User: The target is the ribosome hibernation-promoting factor (HPF/YfiA family) from Thermithiobacillus.

Target sequence: MHLKITGQHLDLTEALKNYVNEKIGGVDQYFDNVIDAEVVLRQEKFRNSIEVTLFAAGQTLHAEAEDKDMYAAIDAASDKLERQVVRYKEKLTNHHPHHNLDKTQVTEL

Starting minibinder sequence: QSLRNRIFDFLHEAAPSNREADRARRRIRRRLDGIGEEAEERLYRVLRRHQRVDVEALSREERRRLVDRFLAEVSAIRREARAAQ

Co-folded model of the target and the binder:
């Protein structure tokens, strides 16, 4: 996939770019439908925020987070993105992956 | 750019891996909360001194020792700042 990183009001260091590539770019390891990703990092005084837009065939996934440190914000966005991908993949292969367990798994035939 | 982000950029540059940098970051991130202006200036000077080291010339073990020394200085400055309050 192609990953574009934009910084707003912060210095996009090599350390930050490498970390984003690992944490957000690593989505390729568990989601092979990714075409492009856009990442915006922004700093405002004591707020560090990240917005991730993931473009997959027929689907756009979005995650954002903020924290008092940018690396923690990236971690949180990565976790949110992973959960969204898991839900999306489960919809593609199983319409009810996290359905009410009382309804579907207790004794049901 | 904030001192916190500059410190974490340094950890991710100096540590042998992002995983080790993450571990270091998690150990100190709360120690940087409410540290005070004098302690922040001391931390900035410590950071600049460590940034002069050419980490690309270091072995993995030498990088670990550099990070450990930096973390120890952060902890010492935090401890002294709290004692002065």
């Amino acid at each position: 996939m192609h990953l574009k990183i934009t910084g707003q009001h912060l210095d996009l260091t090599e350390a930050l770019k490498n970390y984003v590539n690992e944490k957000i770019g690593g989505v390729d390891q568990y989601f092979d439908n990714v075409i492009d990703a856009e990442v915006v990092l922004r700093q405002e005084k004591f707020r560090n925020s990240i917005e991730v837009t993931l473009f997959a065939a027929g689907q756009t996934l979005h995650a954002e987070a903020e924290d008092k440190d940018m690396y923690a914000a990236i971690d949180a966005a990565s976790d949110k993105l992973e959960r969204q991908v898991v839900r999306y993949k489960e919809k593609l292969t199983n319409h009810h992956p996290h359905h009410n367990l009382d309804k579907t798994q207790v004794t049901e035939l | 750019q904030s001192l916190r982000n500059r410190i974490f950029d340094f950890l991710h540059e100096a540590a042998p891996s992002n995983r080790e940098a993450d571990r270091a970051r998690r150990r100190i991130r709360r120690r940087l909360d409410g540290i005070g202006e004098e302690a922040e200036e001391r931390l900035y000077r410590v950071l600049r001194r460590h940034q002069r080291v050419d980490v690309e010339a270091l072995s993995r073990e030498e990088r670990r020792r550099l990070v450990d020394r930096f973390l120890a200085e952060v902890s010492a400055i935090r401890r002294e700042a709290r004692a002065a309050q």

Advisor: Every structure and outcome described here is a prediction, and none rests on a binding measurement.

User: What do Q1N and R25K do to the binder?

Advisor: Predicted binding is weaker, so the parent sequence stays. R25, in helix 2, forms salt bridges with the target's D69 and D75 and rests against its Y71. Lysine keeps only the D69 bridge, and the binder's R26 also loses its bridge to D75. At the N-terminus, N1 gains a hydrogen bond to the backbone of target D11. Arginine's broad charged group may span the two aspartates better than lysine can.

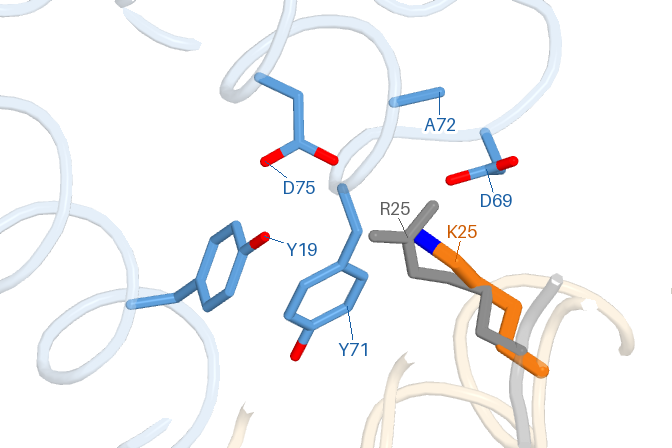
R25K near target D69, Y71 and D75, with the old side chain gray, the new one orange and target residues blue. These views use one predicted model apiece and draw its polar contacts as dashes; a bond that most other predictions lack is treated as absent in the text.

User: What about N18D, D22E and R25T, all in helix 2?

Advisor: This variant is far inferior by the score and has no reliable bound pose. In the parent sequence, binder N18 hydrogen-bonds to target E22, and binder D22 to target Y19. Placing aspartate beside a glutamate and removing R25's salt bridges could both hurt.

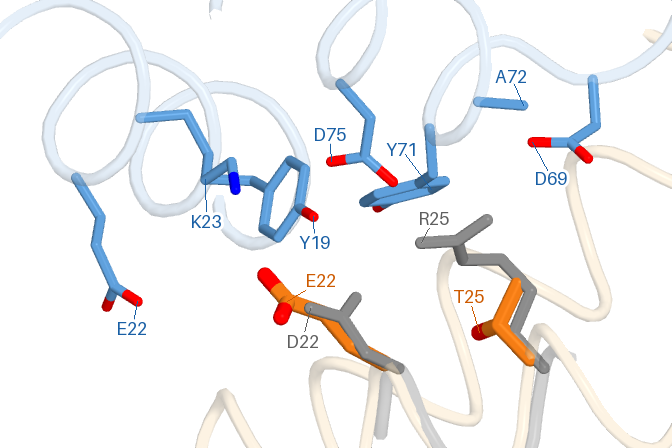
R25T and D22E laid onto the parent's pose, near target Y19, D69, Y71 and D75.

User: And N18R with R25H?

Advisor: Predicted binding is much weaker. R18 makes a salt bridge with target E22 but sits near the like charge of target K23. H25 hydrogen-bonds to the target's D69 and lies against its Y71 and A72, yet the salt bridges from position 25 vanish, as does the one from binder R26. A shorter, mostly neutral histidine seems poorly suited to this acidic patch.

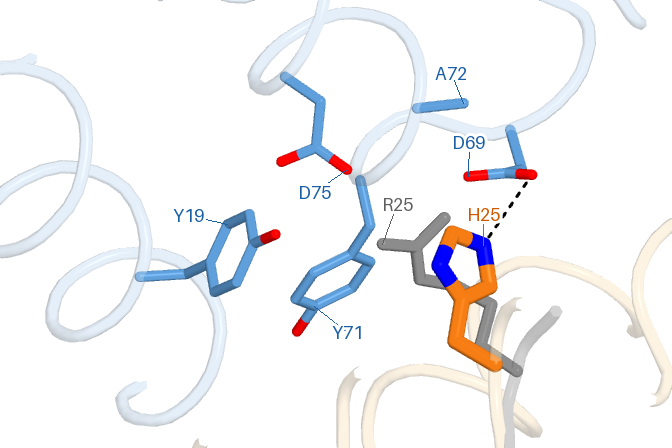
R25H beside target D69, Y71, A72 and D75.

User: How does the combination of F8L, D9E and R25K fare?

Advisor: It is far inferior by the score, with no dependable pose. In helix 1, F8 lies against the target's D69 and Y71, while D9 hydrogen-bonds to its T13 and Y71. R25K left a pose intact earlier, so losing the ring or lengthening the acid probably adds to the damage.

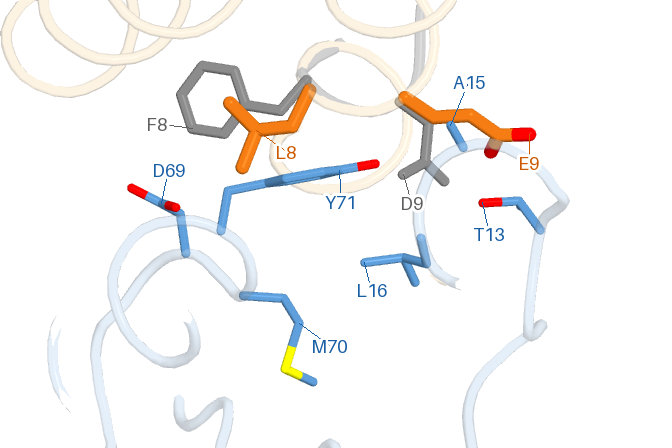
D9E and F8L placed on the parent's pose, near target T13, D69 and Y71.

User: What happens with H12N and R29D?

Advisor: Predicted binding becomes much weaker, and the binder's placement is uncertain. H12, in helix 1, nestles against the target's Y19 and Y71, and asparagine offers them less surface. R29, in helix 2, bridges the target's D67 and D69, which an aspartate would be expected to repel.

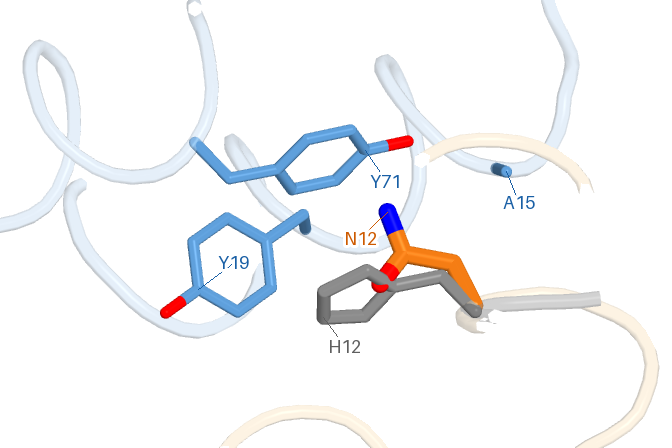
H12N overlaid on the parent's pose, near target A15, Y19 and Y71.

User: Suppose Q1N is paired with R4E?

Advisor: By the score, that is greatly inferior. R4, in helix 1, lies against the target's K68 and D69. Glutamate might seem a better neighbor for K68, but neither E4 nor N1 holds a steady contact. Binder N5 also loses its hydrogen bonds to target N48 and the backbone of target M70, suggesting that the start of helix 1 loosens.

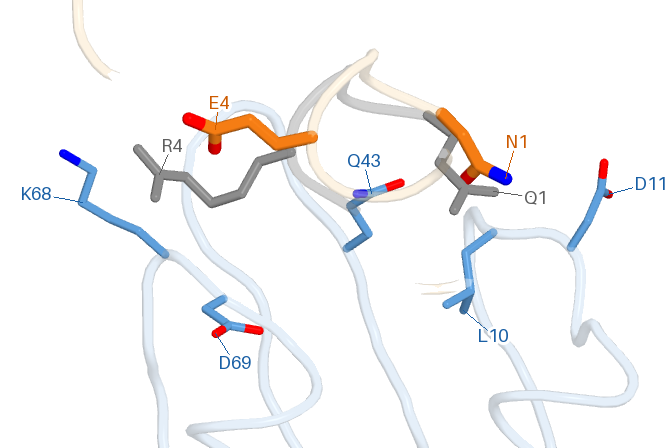
Q1N and R4E with target D11, Q43, K68 and D69.

User: How about R4Y, D9E and H12E?

Advisor: Predicted binding is far weaker, and no trustworthy pose emerges. These substitutions alter three contact points along helix 1, including swapping the ring beside the target's Y19 and Y71 for a charge. Their separate effects cannot be told apart.

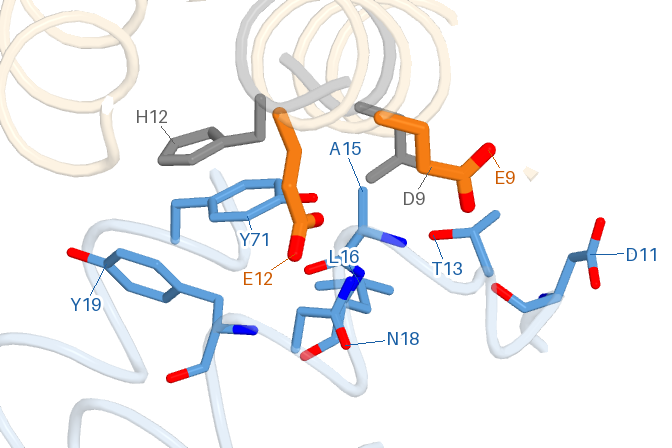
D9E and H12E set on the parent's pose, near target T13, Y19 and Y71.

User: What comes of N5S, R29M and D33T?

Advisor: The variant is much inferior by the score and lacks a well-defined pose. Serine may be too short to make N5's hydrogen bonds. Methionine cannot form R29's salt bridges, and threonine cannot replace the bridge from D33, in a binder loop, to target K68.

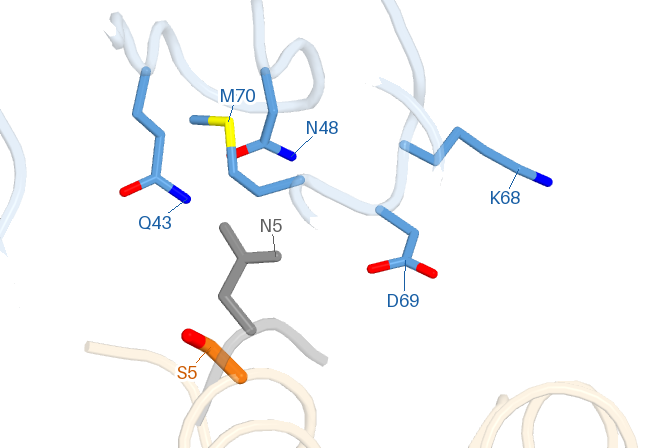
N5S among target N48, D69 and M70.

User: What do S2N and N18M do?

Advisor: Predicted binding is stronger, and this variant becomes the parent sequence. S2, in helix 1, only grazes target Q43, whereas N2 rests against it and hydrogen-bonds to the backbone of target K45. M18 gives up a hydrogen bond but still lies on the target's Y19 and E22, where a flexible nonpolar chain may fit well. Either substitution could account for the gain.

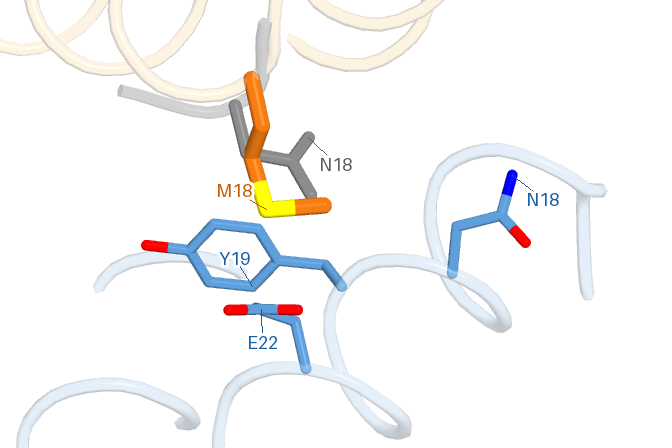
The binder's N18M beside the target's N18, Y19 and E22.

User: And N2T with R29K?

Advisor: The result is far inferior by the score. T2 loses the backbone hydrogen bond and merely brushes the target's Q43 and K45. K29 keeps the positive charge but has no lasting contact, so the bridges to the target's D67 and D69 disappear. Arginine's reach and shape appear to matter here too.

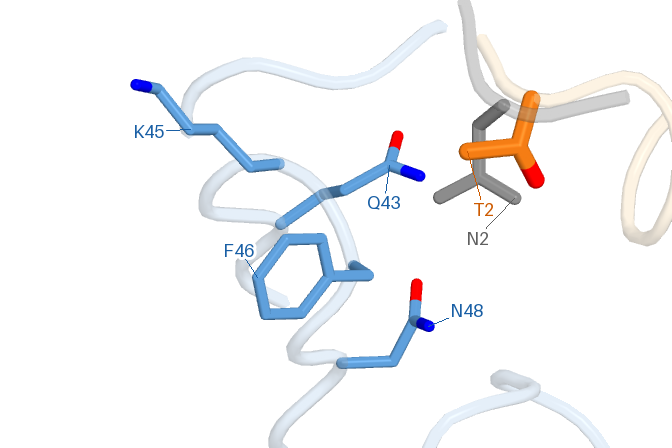
N2T near target Q43, K45, F46 and N48.

User: What about F8Y, D9E and R25K?

Advisor: Predicted binding is much weaker, without a credible pose. Tyrosine retains the ring that F8 sets against the target's D69 and Y71, but adds a hydroxyl. Since D9E and R25K have already appeared in inferior variants, this says little about tyrosine itself.

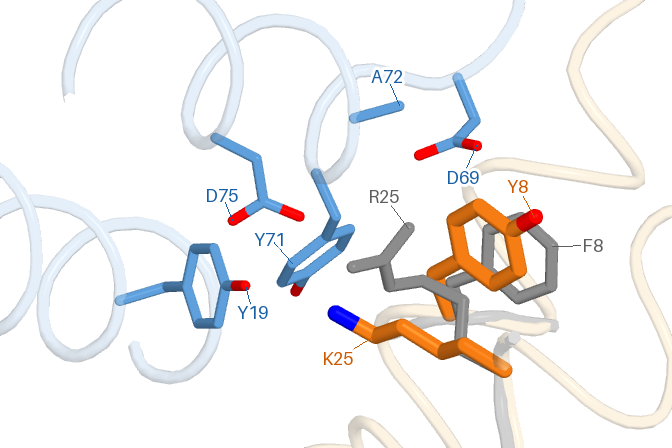
R25K and F8Y laid onto the parent's pose, near target D69, Y71 and D75.

User: How do N5Q, D9E and H12W fare?

Advisor: They make the design far inferior by the score, and its pose is unresolved. All three side chains grow, which could misalign the hydrogen bonds at positions 5 and 9 or crowd the target's tyrosines. Every variant with D9E so far lacks a reliable pose, though each carries other substitutions.

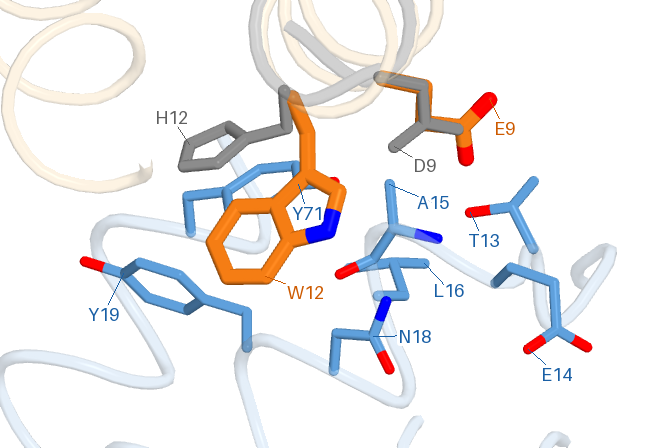
H12W and D9E overlaid on the parent's pose, near target T13, Y19 and Y71.

User: What happens with H12Y, D22S and L32F?

Advisor: This variant is superior by the score, and all three are carried forward. Y12 lies against the target's Y19 and Y71 as histidine did, perhaps with a better aromatic fit. S22 removes a negative charge near target D75 and gives up a hydrogen bond to target Y19, which binder R25 now supplies. Position 32, in helix 2, has no steady target contact before or after, and binder N2 eases away from target Q43. No substitution can be credited alone.

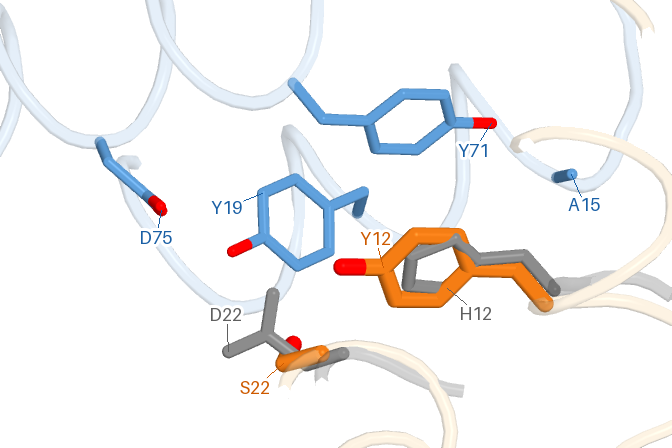
H12Y and D22S with target Y19, Y71 and D75.

User: And R4N with S22G?

Advisor: Predicted binding is far weaker. N4 only skims target K68, losing R4's packing there and on target D69, while G22 makes no steady contact. The binder's R25, R26 and R29 lose their bonds to the target's Y19, D75 and D67, respectively. Glycine may destabilize helix 2, or the shorter residue at position 4 may let the binder shift.

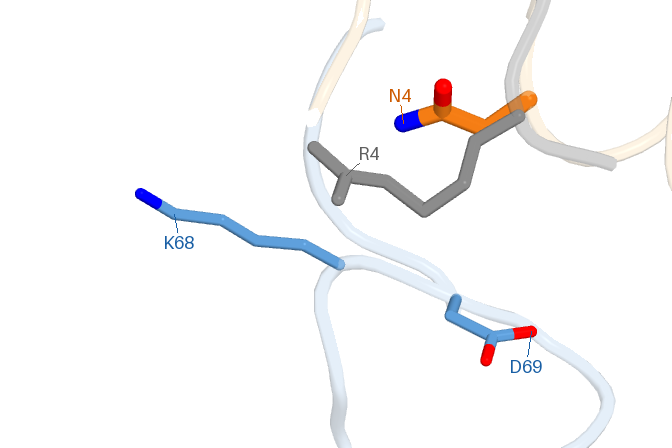
R4N beside target K68 and D69.

User: What do N2H and S22Y do?

Advisor: By the score, the variant is much inferior. N2 has only glancing contacts in this parent sequence, and H2 restores the packing on target Q43 and the backbone hydrogen bond to target K45. However, Y22 scarcely meets the target's Y19 and D75, and binder R26 loses its bridge to D75. The bulky ring may be responsible, though the contacts leave the size of the drop unclear.

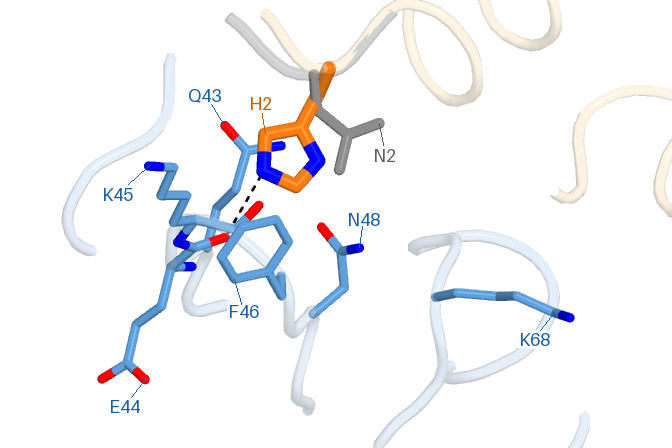
N2H near target Q43, K45 and F46.

User: How about R31L and R78L?

Advisor: Predicted binding is stronger, and both are kept. Neither position 31, in helix 2, nor position 78, in helix 4, touches the target steadily before or after, so contacts do not explain the gain. The leucines might stabilize the binder's own fold.

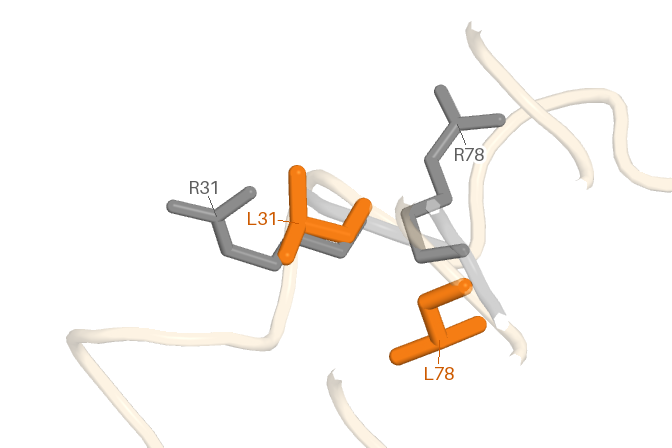
R31L and R78L, with no target residue close enough to be drawn.

User: Which design is best overall?

Advisor: The one just described, which carries S2N, H12Y, N18M, D22S, R31L, L32F and R78L. It is far superior to the start by the score, and its interface is predicted with confidence.

Final sequence: QNLRNRIFDFLYEAAPSMREASRARRRIRRLFDGIGEEAEERLYRVLRRHQRVDVEALSREERRRLVDRFLAEVSAILREARAAQ

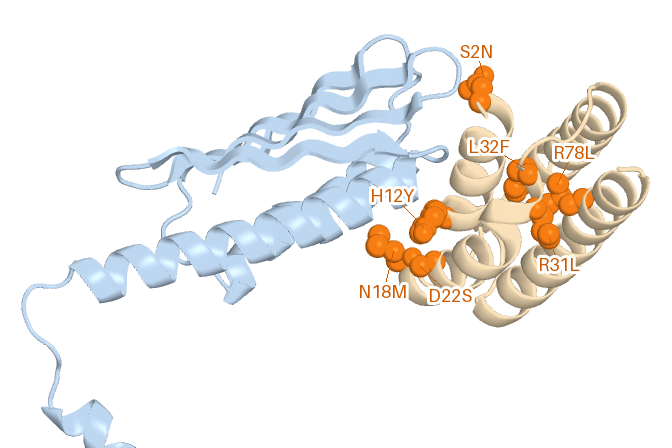
The final complex, with the target pale blue, the binder pale orange and the side chains that differ from the start as orange spheres.

User: What does this target want from a binder?

Advisor: The predictions favor arginines at binder positions 25, 26 and 29, facing the target's acidic D67, D69 and D75, with binder D33 pairing with target K68. The target's Y19 and Y71 appear to suit aromatic and nonpolar neighbors, supplied by the binder's F8, Y12 and M18. In helix 1, the favored design keeps R4 against target D69 and the short polar N5 and D9, which hydrogen-bond to the target's N48, M70 backbone, T13 and Y71. A small, neutral serine suits binder position 22.

The predictions disfavor replacing R25 or R29, even with lysine, as well as changing R4 or lengthening N5 or D9. They also argue against a charge at position 18, and against glutamate, glycine or tyrosine at 22. Because every variant combines substitutions, these preferences are inferred from patterns and remain uncertain for any single position.